Q: What is the target, and how does the starting design sit on it?

A: The target is a DUF5071 domain-containing protein from Candidatus Faecousia sp., possibly just one domain of it.

Target sequence: MKEIDAIMGMLDWNNSAEEQAAGLAQAAQVENFQVFLQPCTEHYNKNVWDNCAKALAMRSDAELDACLENLLAWLRDMNWPGAFLILERLQAFQNSAALHRAIAGSLLCAQALGDEVWEENLRKLQNCENTIST

Starting design: NSDFMSDPEFYDYALEQLQAYVKFKGGLTRRKMRRQVISVLTFYEFDYDDDLVNEFADLLEEYQDELNQ

Predicted starting complex, target first:
Amino acid sequence: MKEIDAIMGMLDWNNSAEEQAAGLAQAAQVENFQVFLQPCTEHYNKNVWDNCAKALAMRSDAELDACLENLLAWLRDMNWPGAFLILERLQAFQNSAALHRAIAGSLLCAQALGDEVWEENLRKLQNCENTIST
Amino acid sequence: NSDFMSDPEFYDYALEQLQAYVKFKGGLTRRKMRRQVISVLTFYEFDYDDDLVNEFADLLEEYQDELNQ
């Protein structure tokens, strides 16, 4: 398995489709997949987020359970690369109770920050989950 | 941005993102659709003119109408 920095470099959306696909295949093997949660370092930014979201979407509900709040934070701006991939992954999440608890916590954060767009997006997801689940 | 994806590939990607936005938000006016089209094209640094923006807006209006059926 290549080092994380090498894998992340392959995920850059400016790379060829072949290099990005090879990077995704390696990203699926990374044990500490939390490195793919919206990396914003000196070296990596939004250019890798679309592929990071793909790498996260491949993970199981059990693996993603611990980072649901980080995934919900991706919905703060739906223009962010990967945001709709994360939304679709959350809509497929089987543990409805865990997801609803995470949404409720994120709504409190959005309200505290005055982030009206994030609050709207979270409420739309919450309403969708209530309708489908019931 | 010729290295990221070809113009036809970007067109399809942008349309997919815009359609996902329309489906998620719902009830968008043409003015709001045009604003979102410009936002996406600007974010990805893709050159555009009014004809391209209107082309996307037409497609988004059709998509929203189909969703409401």

The design is a 69-residue minibinder, and the model cannot place it on the target with any certainty. All structures and effects on binding here are computed, with no experiment behind them. Each variant is compared with the parent sequence, meaning the best design so far.

Q: What does F4L do, in the binder's N-terminal loop?

A: It comes out behind in the prediction. Neither the aromatic ring nor the smaller leucine gives a reliable pose, so there are no contacts to explain the difference. The starting design remains the parent sequence.

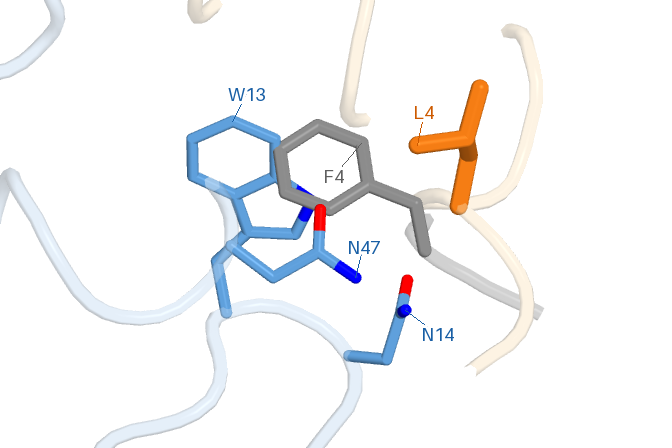
F4L near target W13, N14 and N47, with the old binder overlaid on the new pose, the old side chain gray, the new one orange and target residues blue. Only one of the repeated predictions is pictured each time, with dashes for its possible hydrogen bonds; only those that persist from model to model count as bonds in the text.

Q: And K25F, in the first helix?

A: This variant comes out far ahead in the prediction and becomes the parent sequence. The binder now has a defined pose, with F25 resting against target K124 and hydrogen-bonding to it through its own backbone. The old lysine may have been repelled by that positive charge, whereas a ring can lie along the nonpolar stem of the target's lysine.

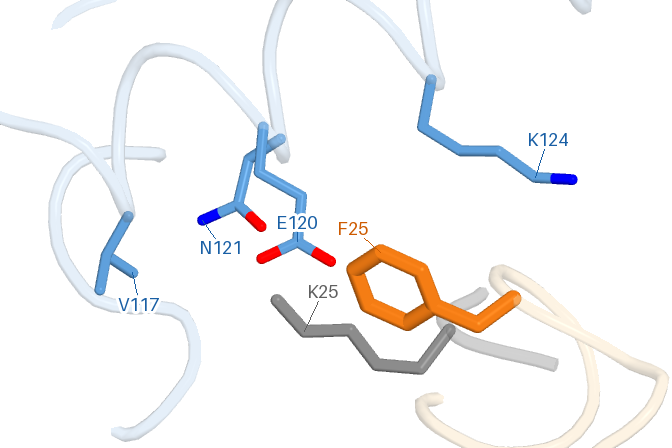
K25F with target V117, E120, N121 and K124.

Q: What about F25L, F43I and Y44E together?

A: They land far behind in the prediction, and the pose dissolves. In the parent sequence, F25 meets target K124, while on the second helix F43 lies against target K46, N79 and W80. Binder Y44 touches target W13 and P81 and hydrogen-bonds to the backbone of N79. Every substitution removes an aromatic ring from the interface, but their effects cannot be separated.

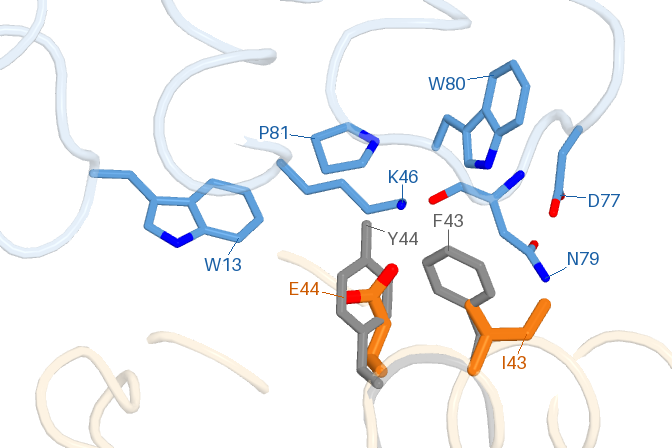
F43I and Y44E overlaid on the earlier pose, with target W13, K46, N79, W80 and P81.

Q: How does F25N fare?

A: The prediction puts it far behind, with no dependable placement. Asparagine has the same backbone available for bonding to target K124, so the side chain seems to matter. A small polar amide probably cannot replace the broad face of a ring.

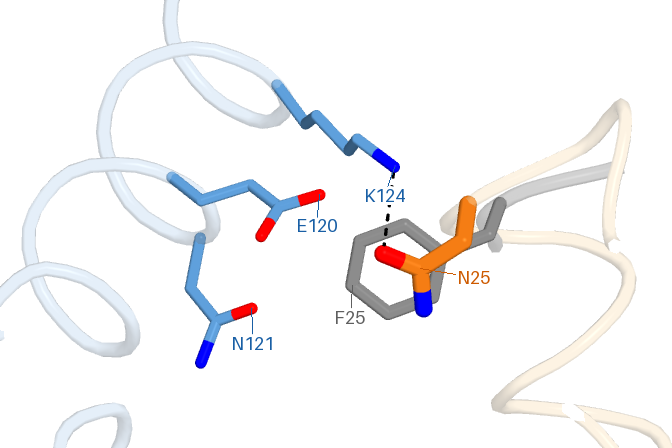
F25N with target E120, N121 and K124.

Q: What happens with Y21E, in the first helix?

A: It comes out far behind in the prediction. Binder Y21 rests on target F84, and with glutamate the pose is lost. A charged carboxylate is probably a poor partner for that nonpolar ring.

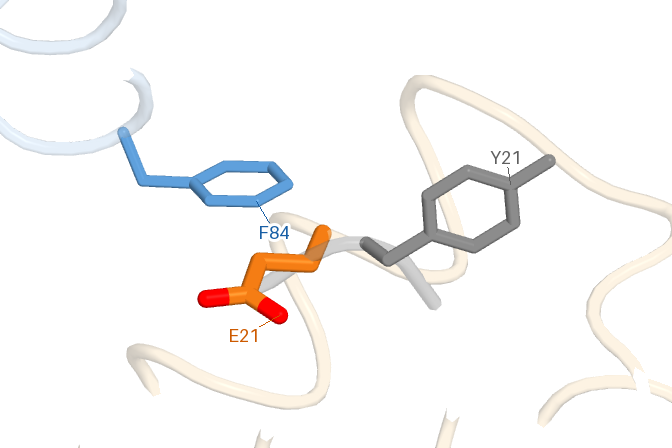
Y21E with target F84.

Q: Suppose F4A, Y13R and A20R are combined?

A: That variant falls far behind in the prediction. Binder F4 lies against target W13, K46 and N47, with backbone hydrogen bonds to W13 and N14; alanine holds no lasting contact. In the first helix, R13 still touches target W13 and R20 still touches target F84. Binder Q17 gains contact with target F84 and hydrogen bonds to the backbones of M78 and N79, while binder Y44 leaves target P81. The loop's lost contacts may contribute, but no substitution is isolated.

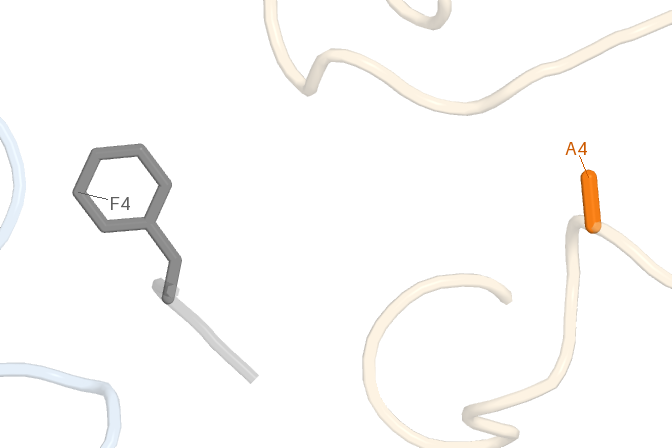
F4A with the old binder overlaid on the new pose and no target residue near enough to draw.

Q: And D3K with F4P and F43H?

A: The set comes out far behind in the prediction and has no settled pose. Binder D3's backbone bond to target N14 goes, along with the contacts of binder F4 and F43. Proline lacks a backbone NH to donate, and histidine is more polar than phenylalanine. Either could matter, as could the charge reversal.

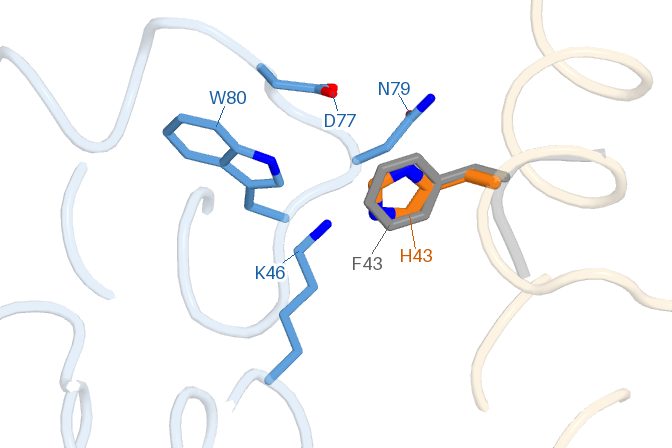
F43H with target K46, D77, N79 and W80.

Q: What does F4M do?

A: It comes out ahead in the prediction and is carried forward alongside K25F. M4 keeps the backbone bond to target N14 but gives up the ring's other contacts. Its neighbours gain hydrogen bonds: the backbones of binder S2 and S6 reach target N47 and N14 respectively, and binder D3 bonds to target N45. Flexible methionine may let the loop settle differently.

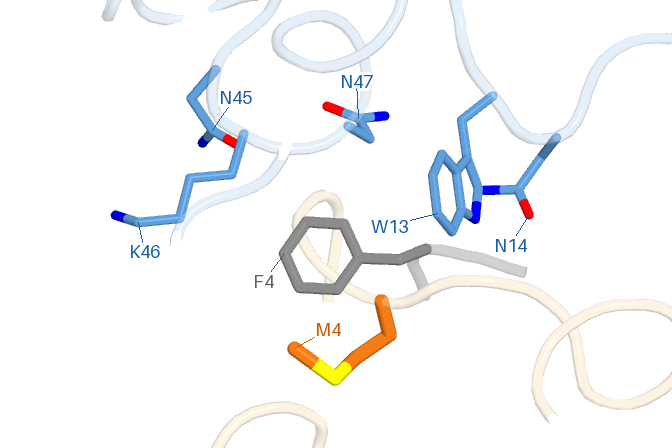
F4M with target W13, N14, N45, K46 and N47.

Q: How about F43Y, which adds a hydroxyl?

A: In the prediction it drops far behind. Tyrosine still lies against target K46, N79 and W80, but binder S2, D3 and M4 lose their hydrogen bonds to target N47, N45 and N14. The hydroxyl may shift the fit enough to disturb the loop.

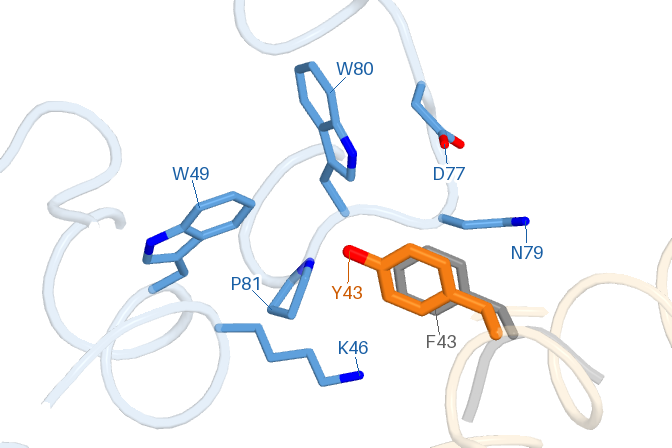
F43Y with target K46, W49, N79, W80 and P81.

Q: And Y21F, which removes one?

A: This comes out far behind in the prediction. The ring stays on target F84, and the only contact lost is binder D3's hydrogen bond to target N45. That hardly explains so large a drop.

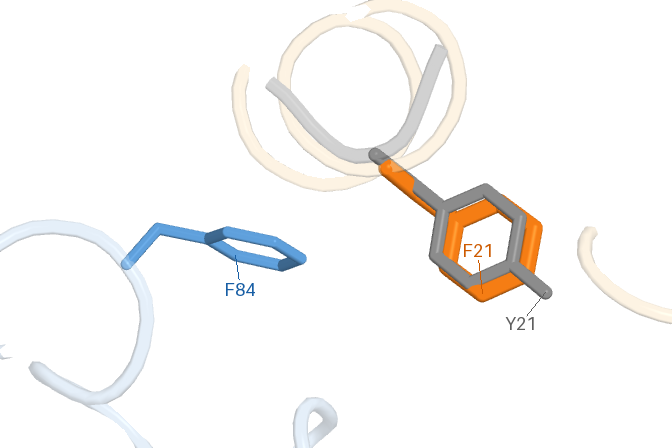
Y21F with target F84.

Q: What does E9K do, early in the first helix?

A: It leaves the variant behind in the prediction. Glutamate has no persistent contact, whereas lysine reaches target W13. Meanwhile binder S2, M4 and S6 lose their backbone bonds to target N47 and N14, so the new contact may come at the loop's expense.

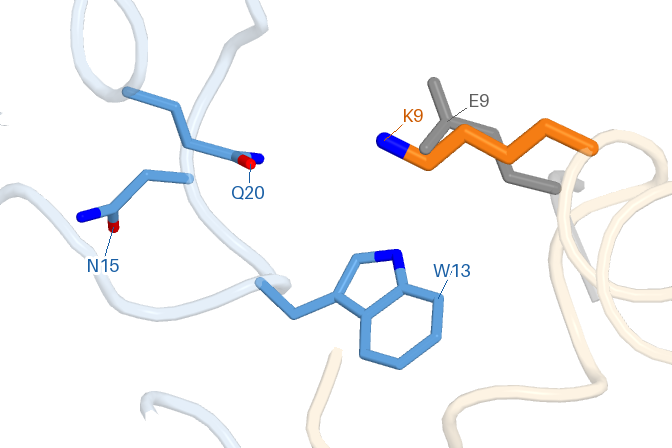
E9K with target W13, N15 and Q20.

Q: What if P8E joins Y21F and F43Y?

A: Together they come out far behind in the prediction, and the placement becomes uncertain. Binder P8 has no regular contact to lose, though proline may help shape the start of the helix. Each aromatic swap is already costly alone, so P8E's share is unknown.

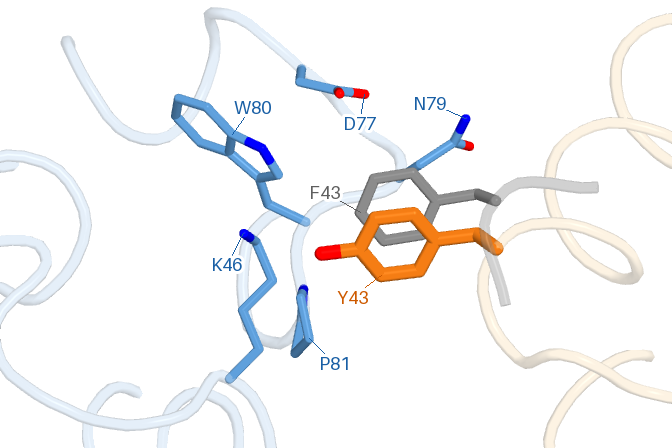
F43Y with target K46, D77, N79, W80 and P81.

Q: How does F43I do alone?

A: It ends up far behind in the prediction, without a reliable pose. Isoleucine is nonpolar too, but short and branched. Given the tyrosine result, the patch at target K46, N79 and W80 seems to prefer a flat ring with no polar tip.

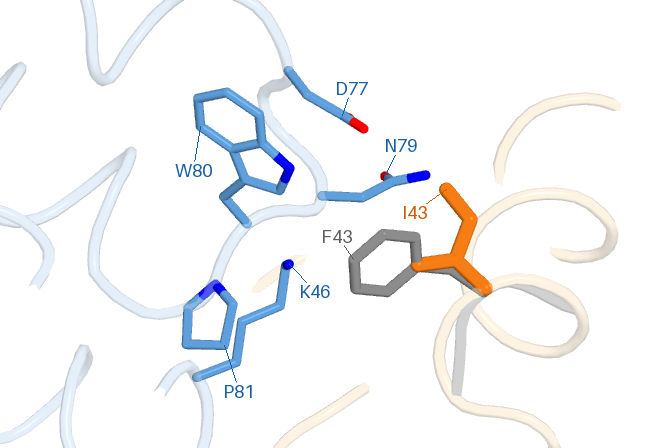
F43I overlaid on the earlier pose, with target K46, D77, N79, W80 and P81.

Q: And Y21L?

A: Leucine comes out far behind in the prediction. Like glutamate, it loses the pose, whereas phenylalanine alone keeps it. An aromatic ring seems to help hold the binder on target F84, though a ring does not guarantee a good result.

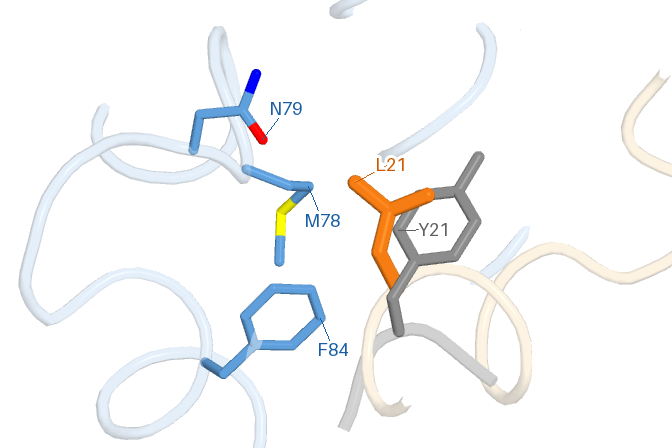
Y21L with target M78, N79 and F84.

Q: What about F24N, also in the first helix?

A: The prediction places it far behind. Binder F24 nestles against target F84, L87, K124 and L125, and with asparagine no clear pose remains. A small polar group probably leaves this largely hydrophobic surface poorly covered.

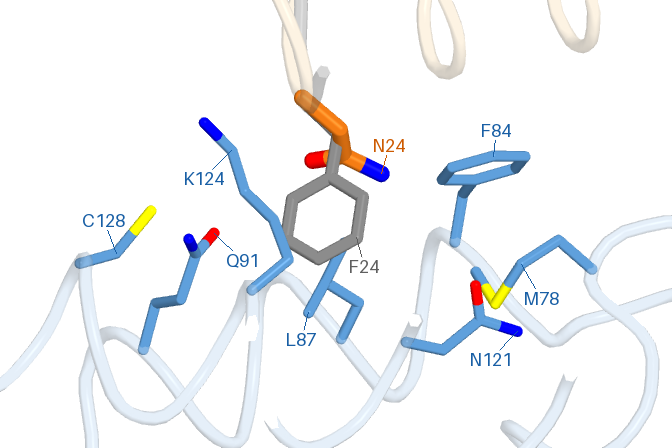
F24N overlaid on the earlier pose, with target residues including F84, L87, Q91 and K124.

Q: What does Y13R do by itself?

A: It comes out far behind in the prediction, with the binder no longer firmly placed. Binder Y13 lies against target W13. Arginine can touch that tryptophan, as in the earlier combination, but both results suggest it is a poor substitute for the ring.

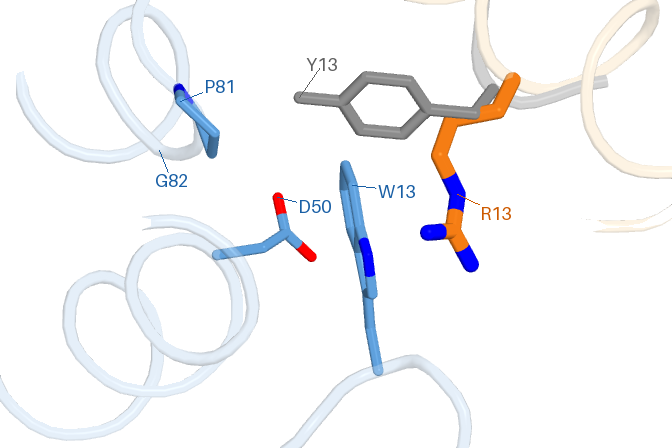
Y13R with target W13, D50, P81 and G82.

Q: And Q36E, in the second helix?

A: This variant sits far behind in the prediction and loses its pose. Binder Q36 hydrogen-bonds to target N79. Glutamate has much the same shape but is negative and cannot donate a side-chain hydrogen bond, so a donor may be needed here.

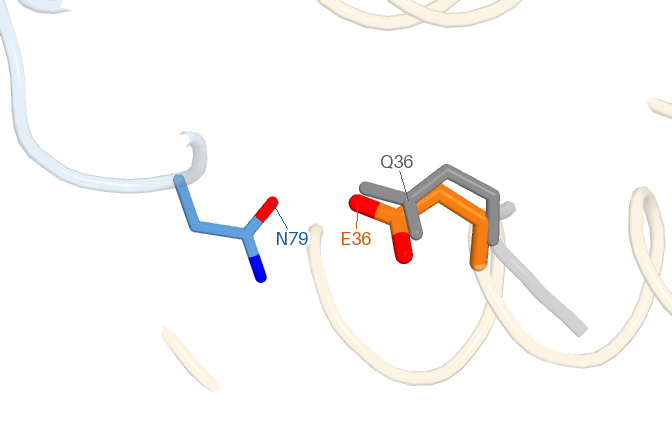
Q36E with target N79.

Q: What happens with Y21F, Q36R and V40F together?

A: The combination comes out ahead in the prediction, and all three are kept. Binder R36 retains the bond to target N79 and adds one to the backbone of M78, consistent with a preference for donors. Binder F21 stays on target F84, and F40, like the valine before it, only grazes target N79. Binder M4 gains contact with target W13, while binder S2, D3 and S6 lose their hydrogen bonds. Arginine's reach is a plausible contributor, but neither Q36R nor V40F is tested alone. Y21F alone is costly, so its effect is either offset or dependent on context.

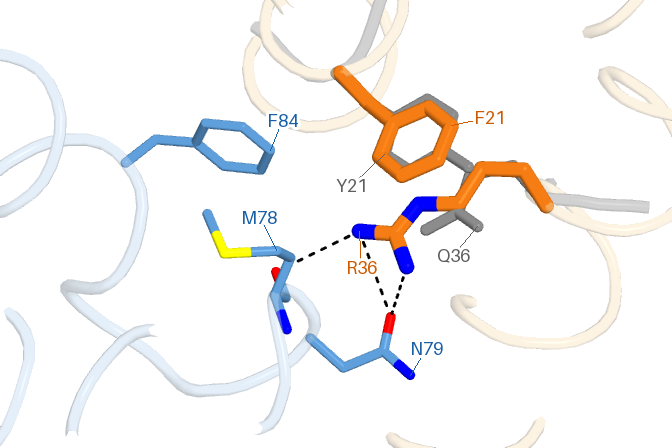
Q36R and Y21F with target M78, N79 and F84.

Q: Which design is best overall?

A: The one carrying F4M, Y21F, K25F, Q36R and V40F. It comes out far ahead of the start in the prediction, with a confidently modelled interface.

Final sequence: NSDMMSDPEFYDYALEQLQAFVKFFGGLTRRKMRRRVISFLTFYEFDYDDDLVNEFADLLEEYQDELNQ

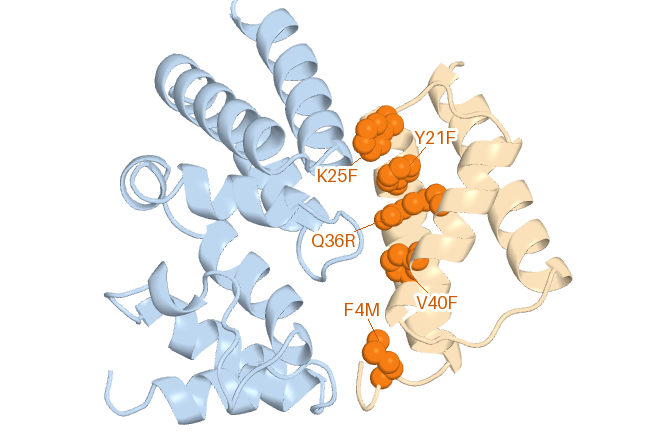
The final complex, with the target pale blue, the binder pale orange and side chains that differ from the start as orange spheres.

Q: What does this target want from a binder?

A: The predictions favor aromatic rings along the first helix: Y13 against target W13, a ring at 21 beside A20 on target F84, F24 against target L87, K124 and L125, and F25 against target N121 and K124. Tyrosine does better at 21 in the direct comparison, although the best design has phenylalanine.

On the second helix, they favor F43 against target K46, N79 and W80, and a hydrogen-bond donor at 36, glutamine or arginine, facing target N79. Binder S39 and Y44 also bond to that asparagine, and Y44 touches target W13 and P81, though neither is tested alone. In the loop, methionine is favored at 4, joining binder M5 on target W13.

They disfavor replacing the interface rings with charged, small polar or aliphatic side chains, adding a hydroxyl at 43, or placing glutamate at 36. Extra contacts alone are no guide, since a variant can gain one, as E9K does, and still fall behind in the prediction.